# Nanobody variants against a bacterial ABM domain-containing protein

The site on this bacterial ABM domain-containing protein posed a problem of mixed chemistry. Its helices and adjoining loops set nonpolar side chains among lysine, arginine and acidic residues. Covering nonpolar surface is generally favorable, but stripping water from a charge is costly, and a binder had to manage both within one footprint.

Target sequence: MIGVFVTFRYRDNFDERAVRKIADTARSKFEGMPGLRSKAFTLNPVKREATNFYVWESEDAAKAFFTDEVLARVTDLYGVRPSVEFVQIASLVENARR

Starting nanobody (VHH): EVQLVESGGGLVQPGGSLTLSCAASGFSISTYYMAWYRQAPGKKRELVAAIATNGYANYMDSVKGRFTISRDNAKNSVYLQMNSLRAEDTAVYYCARFDPADVEDDSWGQGTLVTVSS

Structure prediction before any mutation:
Amino acid sequence: MIGVFVTFRYRDNFDERAVRKIADTARSKFEGMPGLRSKAFTLNPVKREATNFYVWESEDAAKAFFTDEVLARVTDLYGVRPSVEFVQIASLVENARR
Amino acid sequence: EVQLVESGGGLVQPGGSLTLSCAASGFSISTYYMAWYRQAPGKKRELVAAIATNGYANYMDSVKGRFTISRDNAKNSVYLQMNSLRAEDTAVYYCARFDPADVEDDSWGQGTLVTVSS
């Protein structure tokens, strides 16, 4: 399994409501996506950052998704260019809801 | 104006094959994930197959090994080869572009009906 951090770092142009709206409207597009185990849309208003964390089933699936074209389109959507960091997931614990 | 026009559906016997086509206009598919969805009567629309810009494809579990998605960027078209068709594959099939940056409502065409019946 491969994790991917996609971080949008703002300065004085951080708009928390806009970032939340992106997360709310985009979530359904990732539901059922083949190759994607999970995605978290996160934001940190103190740091003025949005970080989206993906868990992909394979490196091939993750790299096929994060192309230059996709990064350009998310840059237009978020208003800033993100940094992308791939990580190997050594272990993933998912607790069932009680 | 972005348009996706599906074709190739029809009536087929169990075990048969069909090829669905999706002709795109108003944009180039070369920079988009393209996908096939299906919706059976009374069911939610579900993602059947998706193909990345570099040709990497993913499938829902129930169609793996039977369906093949492909793209032809020069013809601005996407295809779904469906083999070993089963009754549960009966649905209206829709082509769509998937773009994680596109937060507007998806444009859905009329779809193409696939009926698998003896």
């Amino acid at each position: 399994m491969i994790g991917v951090f996609v971080t949008f770092r703002y300065r004085d142009n951080f708009d928390e409501r806009a970032v939340r709206k992106i997360a709310d409207t985009a979530r359904s597009k990732f539901e059922g996506m083949p190759g994607l185990r999970s995605k978290a849309f996160t934001l940190n208003p103190v740091k003025r950052e949005a970080t989206n964390f993906y868990v992909w089933e394979s490196e091939d699936a993750a790299k096929a998704f994060f192309t230059d074209e996709v990064l350009a389109r998310v840059t237009d959507l978020y208003g800033v260019r993100p940094s992308v960091e791939f990580v190997q997931i050594a272990s993933l614990v998912e607790n069932a809801r009680r | 104006e972005v348009q996706l026009v599906e074709s190739g559906g029809g009536l087929v016997q169990p075990g048969g094959s069909l090829t669905l086509s999706c002709a795109a206009s108003g944009f180039s598919i070369s920079t988009y994930y393209m996908a096939w969805y299906r919706q059976a009567p009374g069911k939610k629309r579900e993602l059947v197959a998706a193909i990345a810009t570099n040709g990497y494809a993913n499938y829902m579990d129930s169609v793996k090994g039977r369906f093949t998605i492909s793209r032809d960027n020069a013809k601005n078209s996407v295809y779904l080869q469906m083999n070993s068709l089963r009754a549960e594959d009966t649905a209206v099939y829709y082509c769509a572009r998937f773009d994680p940056a596109d937060v507007e409502d998806d444009s859905w065409g009329q779809g193409t009906l696939v009926t698998v019946s003896s």

All structures were computed, and each outcome was a prediction drawn from the modeled interface, with nothing measured. Each mutant was compared with the parent sequence, meaning the best design up to that point. Residues are numbered sequentially along each chain, without an antibody numbering scheme.

## 1. Mutant F98W

F98W, in CDR3, was predicted to boost binding greatly. The binder's Phe98 had rested against target Lys29, Phe30 and Met33. Trp98 kept all three, reached target Phe65 and hydrogen-bonded to the Lys29 backbone, while binder Asn58 gained contact with target Gly35. The indole's larger surface, and perhaps its NH donor, probably suited this largely nonpolar patch. The change was carried forward.

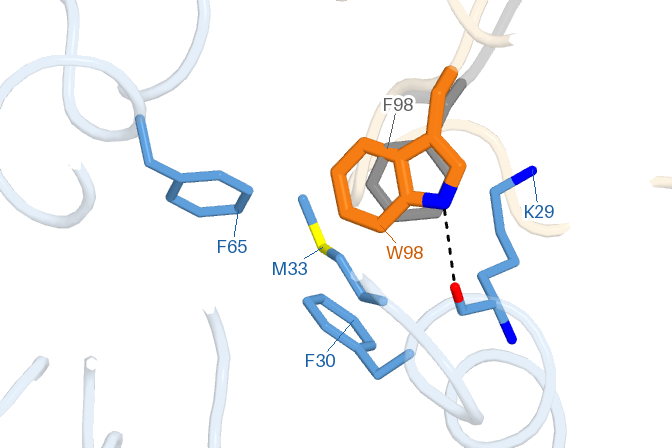
F98W beside target Lys29, Phe30, Met33 and Phe65, with the old side chain in gray, the new one in orange and target residues in blue. Each close-up shows one of several predicted models, with close polar atoms joined by dashes; a bond that most other predictions lack is treated as absent in the text.

## 2. Mutant Y32D

The CDR1 mutant Y32D scored far below the parent sequence. Binder Tyr32 had lain against target Arg73, whereas Asp32 found no lasting partner despite its complementary charge. The binder's Thr31 backbone also lost its hydrogen bond to Arg73, and its Pro100 left target Phe30 and Phe65. A new salt bridge from binder Lys64 to target Glu57 evidently did not compensate.

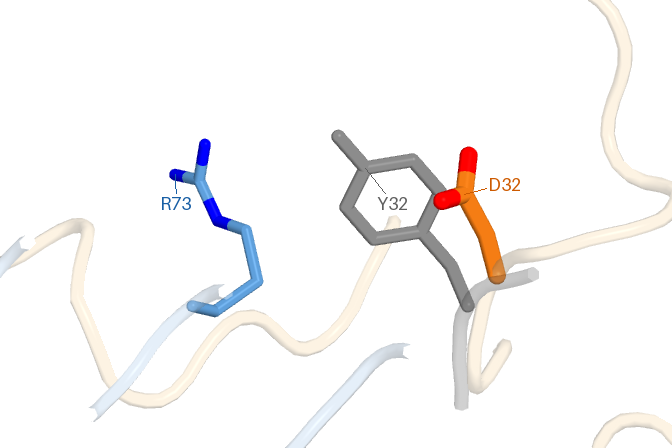
The Y32D change shown with target Arg73.

## 3. Mutant A101L

With A101L in CDR3, the nanobody was expected to be a much weaker binder. Its Ala101 had nestled among Arg73, Val74 and Leu77 on a target helix. The mutant could not be placed reliably, so its contacts were unknown, but leucine may have been too large for a space that held a methyl group.

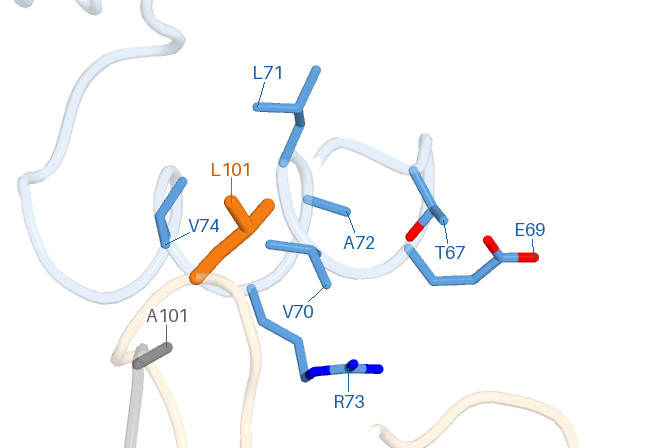
A101L overlaid on the parent's pose, with target Thr67 and Glu69 through Val74.

## 4. Mutant Y32E

Y32E ranked far worse than the parent sequence. Binder Glu32 formed a salt bridge with target Arg73, and binder Lys64 formed one with target Glu57. However, the tyrosine's packing was gone, as was the hydrogen bond from the binder's Thr31 backbone to Arg73. An ion pair seemed a poor exchange for that arrangement.

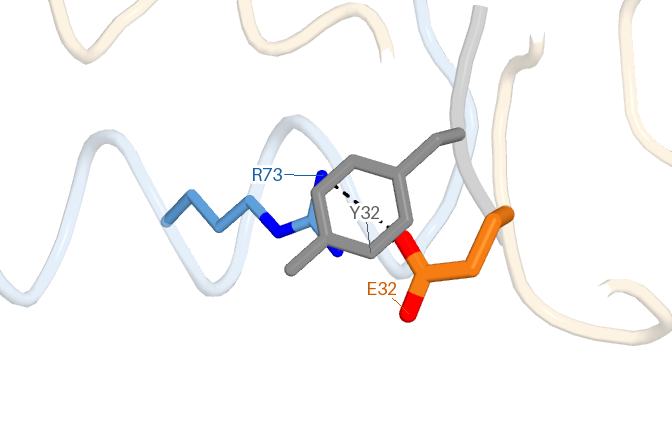
The Y32E change next to target Arg73.

## 5. Mutant V103A

V103A, in CDR3, left predicted binding about the same. In the parent sequence, Val103 touched target Ala26 and Leu77, while the shorter alanine made no persistent contact. Those valine contacts apparently contributed little. The change was not kept.

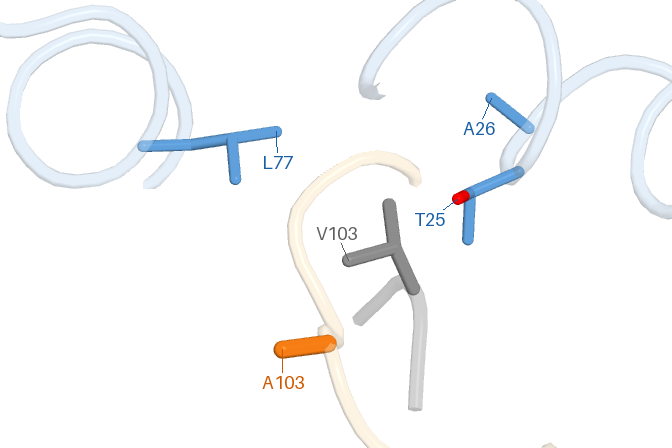
V103A with target Thr25, Ala26 and Leu77.

## 6. Mutant A101S

A101S scored about level with the parent sequence. Binder Ser101 sat against the same target residues as alanine had: Arg73, Val74 and Leu77. Serine was probably small enough to fit, though its hydroxyl brought no evident benefit. Alanine stayed.

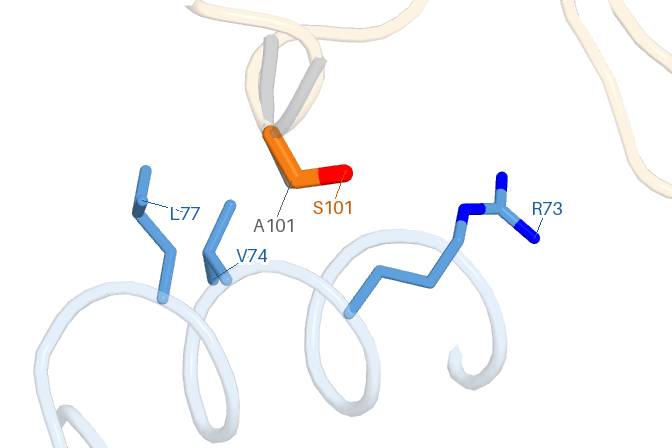
A101S among target Arg73, Val74 and Leu77.

## 7. Mutant A101I

A101I was predicted to diminish binding sharply. Binder Ile101 kept target Arg73 and Val74 but exchanged Leu77 for Val70, and the nanobody shifted. Its Thr31 and Tyr32 lost their hold on Arg73, and its Leu47 moved from target Pro34 to Gly32 as its Tyr33 and Ala50 met Pro34. The branched side chain appeared to fit only by displacing the binder.

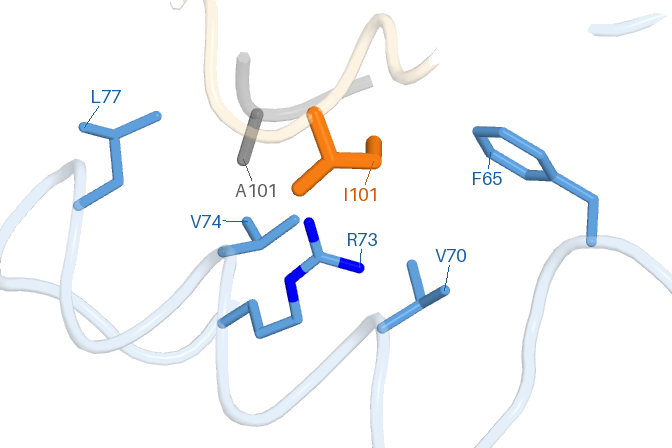
A101I with target Phe65, Val70, Arg73, Val74 and Leu77.

## 8. Mutant V103I

The V103I mutant was predicted to bind more tightly. Binder Ile103 retained valine's contacts with target Ala26 and Leu77 and added Ile22 and Thr25. Since trimming valine to alanine had made little difference, the extra carbon probably reached helical surface that neither shorter residue could cover well. This mutant became the parent sequence.

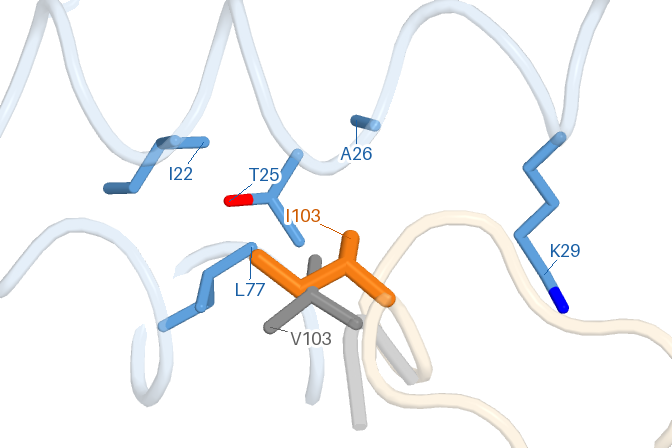
V103I beside target Ile22, Thr25, Ala26, Lys29 and Leu77.

## 9. Mutant Y56T

Y56T, in CDR2, ranked worse than the parent sequence. Binder Tyr56 had stretched across target Asp60, Ala61 and Ala64 and hydrogen-bonded to target Ser58. Threonine kept only Ala64, presumably because a short, branched side chain could not cover the helix as a flat ring did.

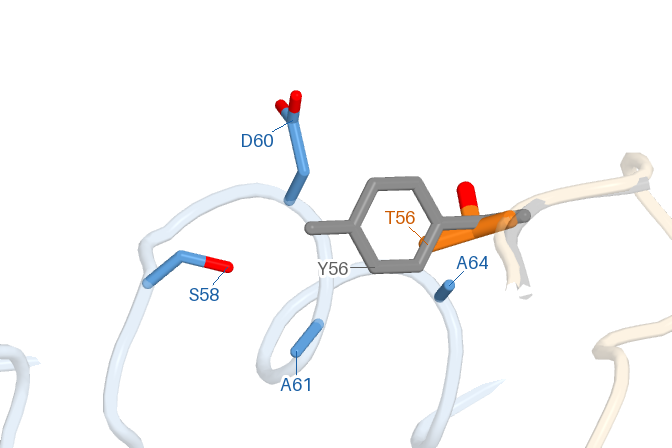
Y56T with target Ser58, Asp60, Ala61 and Ala64.

## 10. Mutant A101F

A large loss of binding was predicted for A101F. No dependable bound arrangement emerged to compare with alanine's fit against target Arg73, Val74 and Leu77. Taken with the leucine, isoleucine and serine mutants, the result suggested a tight size limit at this binder position.

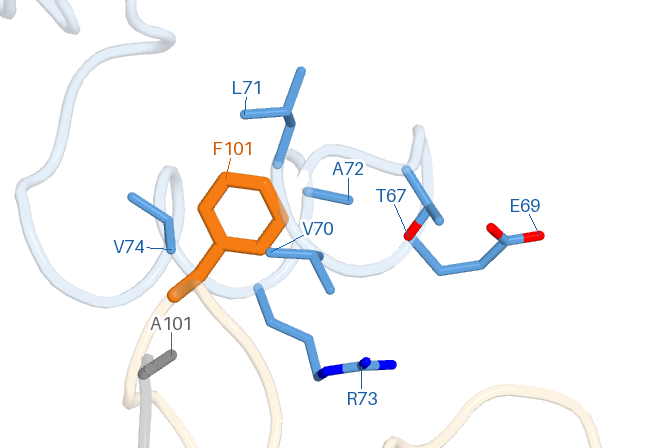
A101F superimposed on the parent's pose, with target Thr67 and Glu69 through Val74.

## 11. Mutant D99Q

The CDR3 mutant D99Q was expected to be a far weaker binder. Binder Asp99 had leaned on target Arg73 and formed a salt bridge with it, whereas neutral Gln99 only grazed target Lys29. Among other rearrangements, binder Pro100 left target Phe30 and Phe65 and met Arg73. The aspartate may therefore have both paired the charge and positioned the loop.

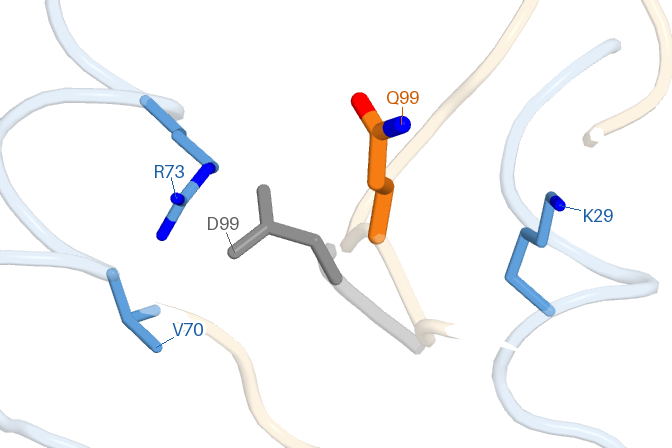
D99Q with target Lys29, Val70 and Arg73.

## 12. Mutant P100D

P100D, in CDR3, scored far below the parent sequence. Binder Pro100 had occupied a nonpolar cluster of target Phe30, Phe65, Val70 and Val74. The mutant's placement was too uncertain to assign contacts. Burying a carboxylate there would probably be costly, and losing proline's rigidity may also have loosened the loop.

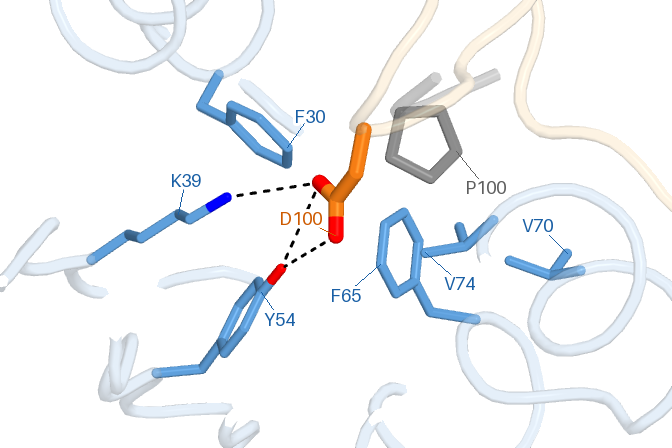
P100D amid target residues including Phe30, Phe65, Val70 and Val74.

## 13. Mutant W98D

With W98D, the nanobody was predicted to bind much more weakly. Of the tryptophan's target partners, Lys29, Phe30, Met33 and Phe65, aspartate retained only Lys29. The binder also moved, separating its Ala52 from target Ala64 and breaking its Tyr56 hydrogen bond to target Ser58. A small, charged residue apparently could not replace the ring as a hydrophobic anchor.

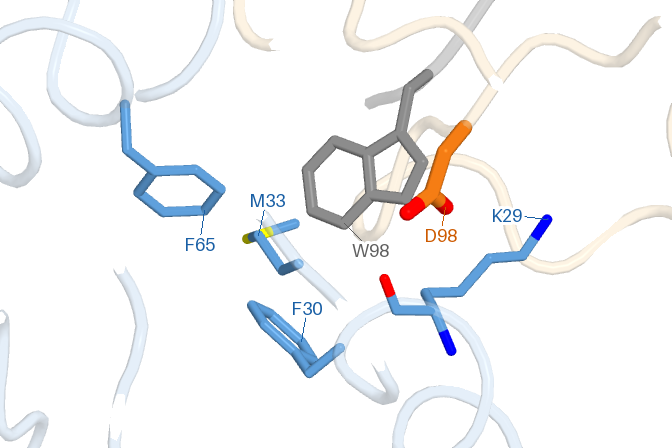
W98D with target Lys29, Phe30, Met33 and Phe65.

## 14. Mutant N54S

The CDR2 change N54S made no appreciable difference to the ranking. Both asparagine and serine merely brushed target Ala64, as might be expected at the rim of an interface. The parent sequence kept Asn54.

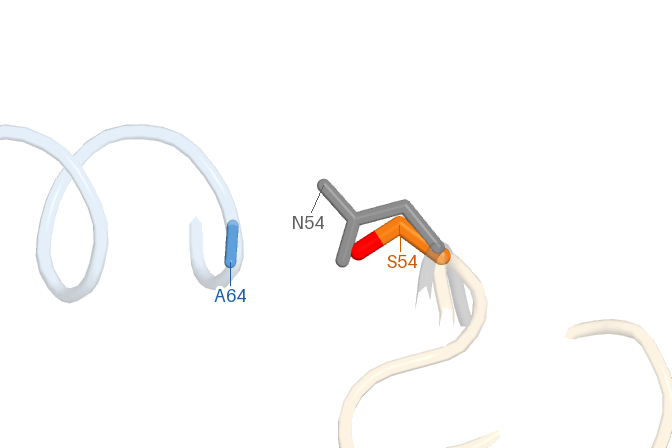
N54S near target Ala64.

## 15. Mutant Y56H

Y56H ranked about even with the parent sequence. Binder His56 still covered target Asp60, Ala61 and Ala64 but lacked the hydrogen bond to Ser58, while binder Tyr33 gained one to the target's Phe65 backbone. Set beside Y56T, this suggested that the ring mattered more than the hydroxyl, although the new bond may have offset a loss. Tyr56 was retained.

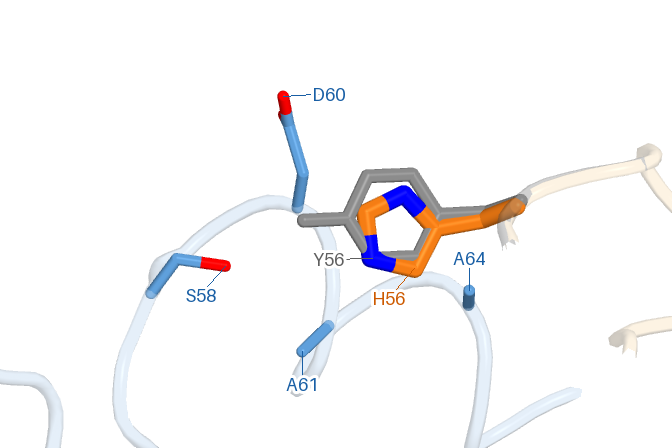
Y56H alongside target Ser58, Asp60, Ala61 and Ala64.

## 16. Mutant Y33M

Y33M, in CDR1, scored above the parent sequence. The binder's Tyr33 had touched target Met33 and Phe65, and its replacement touched only target Met33. The contacts did not explain the gain, though a flexible methionine may have settled more easily than a rigid ring. The change joined the parent sequence.

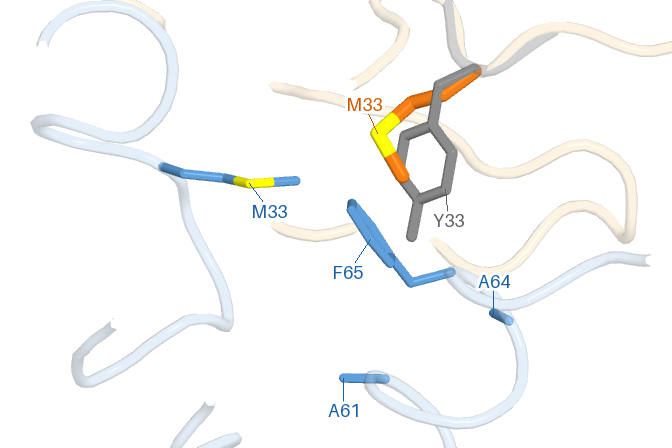
The binder's Y33M change with target Met33, Ala61, Ala64 and Phe65.

## 17. Mutant Y32E

Made in a parent sequence that now carried Ile103 and Met33, Y32E was predicted to diminish binding. Glutamate again replaced tyrosine's packing against target Arg73 with a salt bridge. The binder's Asp99 backbone gained a hydrogen bond to target Lys29, but its Thr31 backbone lost the one to Arg73, and its Pro100 parted from target Phe65 and Val70.

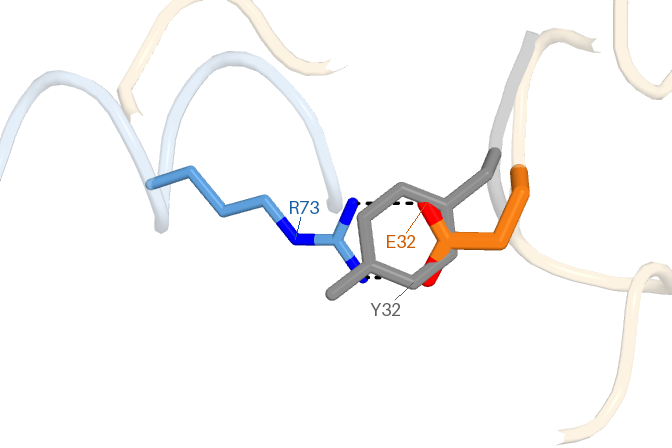
Binder position 32 in the Y32E mutant, with target Arg73.

## 18. Mutant Y32D

In the same background, Y32D ranked worse than the parent sequence. This time binder Asp32 formed a salt bridge with target Arg73, and the Asp99 backbone bonded to target Lys29. Yet the binder lost its Thr31 backbone bond to Arg73, its Met33 contact with target Met33 and its Pro100 contact with target Phe65. Every acidic mutant at position 32 lost that Thr31 bond, suggesting that tyrosine helped hold CDR1 in place.

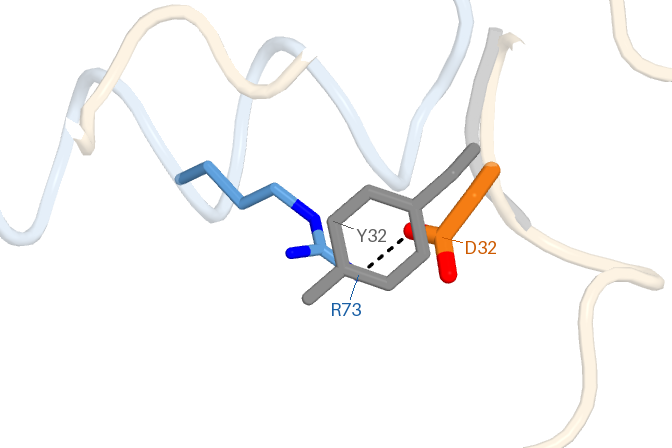
Binder position 32 in the Y32D mutant, with target Arg73.

## The final design

The best design overall was mutant 16, which combined F98W, V103I and Y33M. It ranked far better than the starting nanobody, and its interface was modeled with confidence.

Final sequence: EVQLVESGGGLVQPGGSLTLSCAASGFSISTYMMAWYRQAPGKKRELVAAIATNGYANYMDSVKGRFTISRDNAKNSVYLQMNSLRAEDTAVYYCARWDPADIEDDSWGQGTLVTVSS

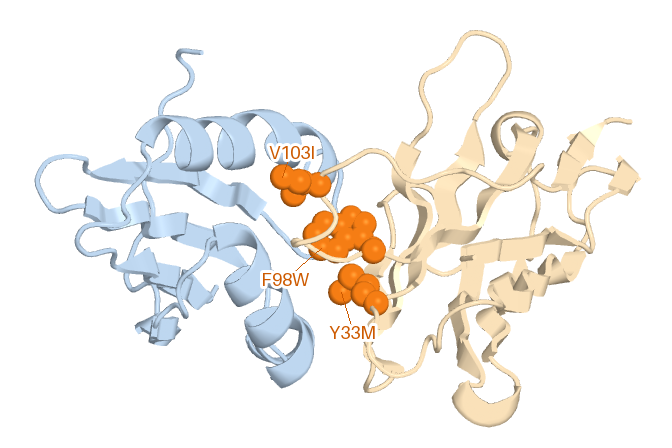
The whole final complex, with the target in pale blue, the binder in pale orange and the side chains that differ from the start as orange spheres.

## What this target wants from a binder

The predictions favored an interface carried mainly by CDR3, with side chains sized to each patch. Tryptophan at binder position 98 covered the target's Phe30, Met33 and Phe65, proline at 100 fitted the neighboring nonpolar surface, and isoleucine at 103 spanned target Ile22 and Leu77. Position 101 called for a small residue, either alanine or serine.

Around target Arg73, the models preferred a charge partner at binder position 99 and tyrosine at 32. Elsewhere on the binder, they favored methionine over tyrosine at 33 and a ring, tyrosine or histidine, at 56, while position 54 accepted asparagine or serine.

The predictions argued against bulk at 101, acidic residues at 32, 98 or 100, glutamine at 99 and threonine at 56. Even a new salt bridge was not expected to strengthen binding when it came at the expense of existing packing and a backbone hydrogen bond.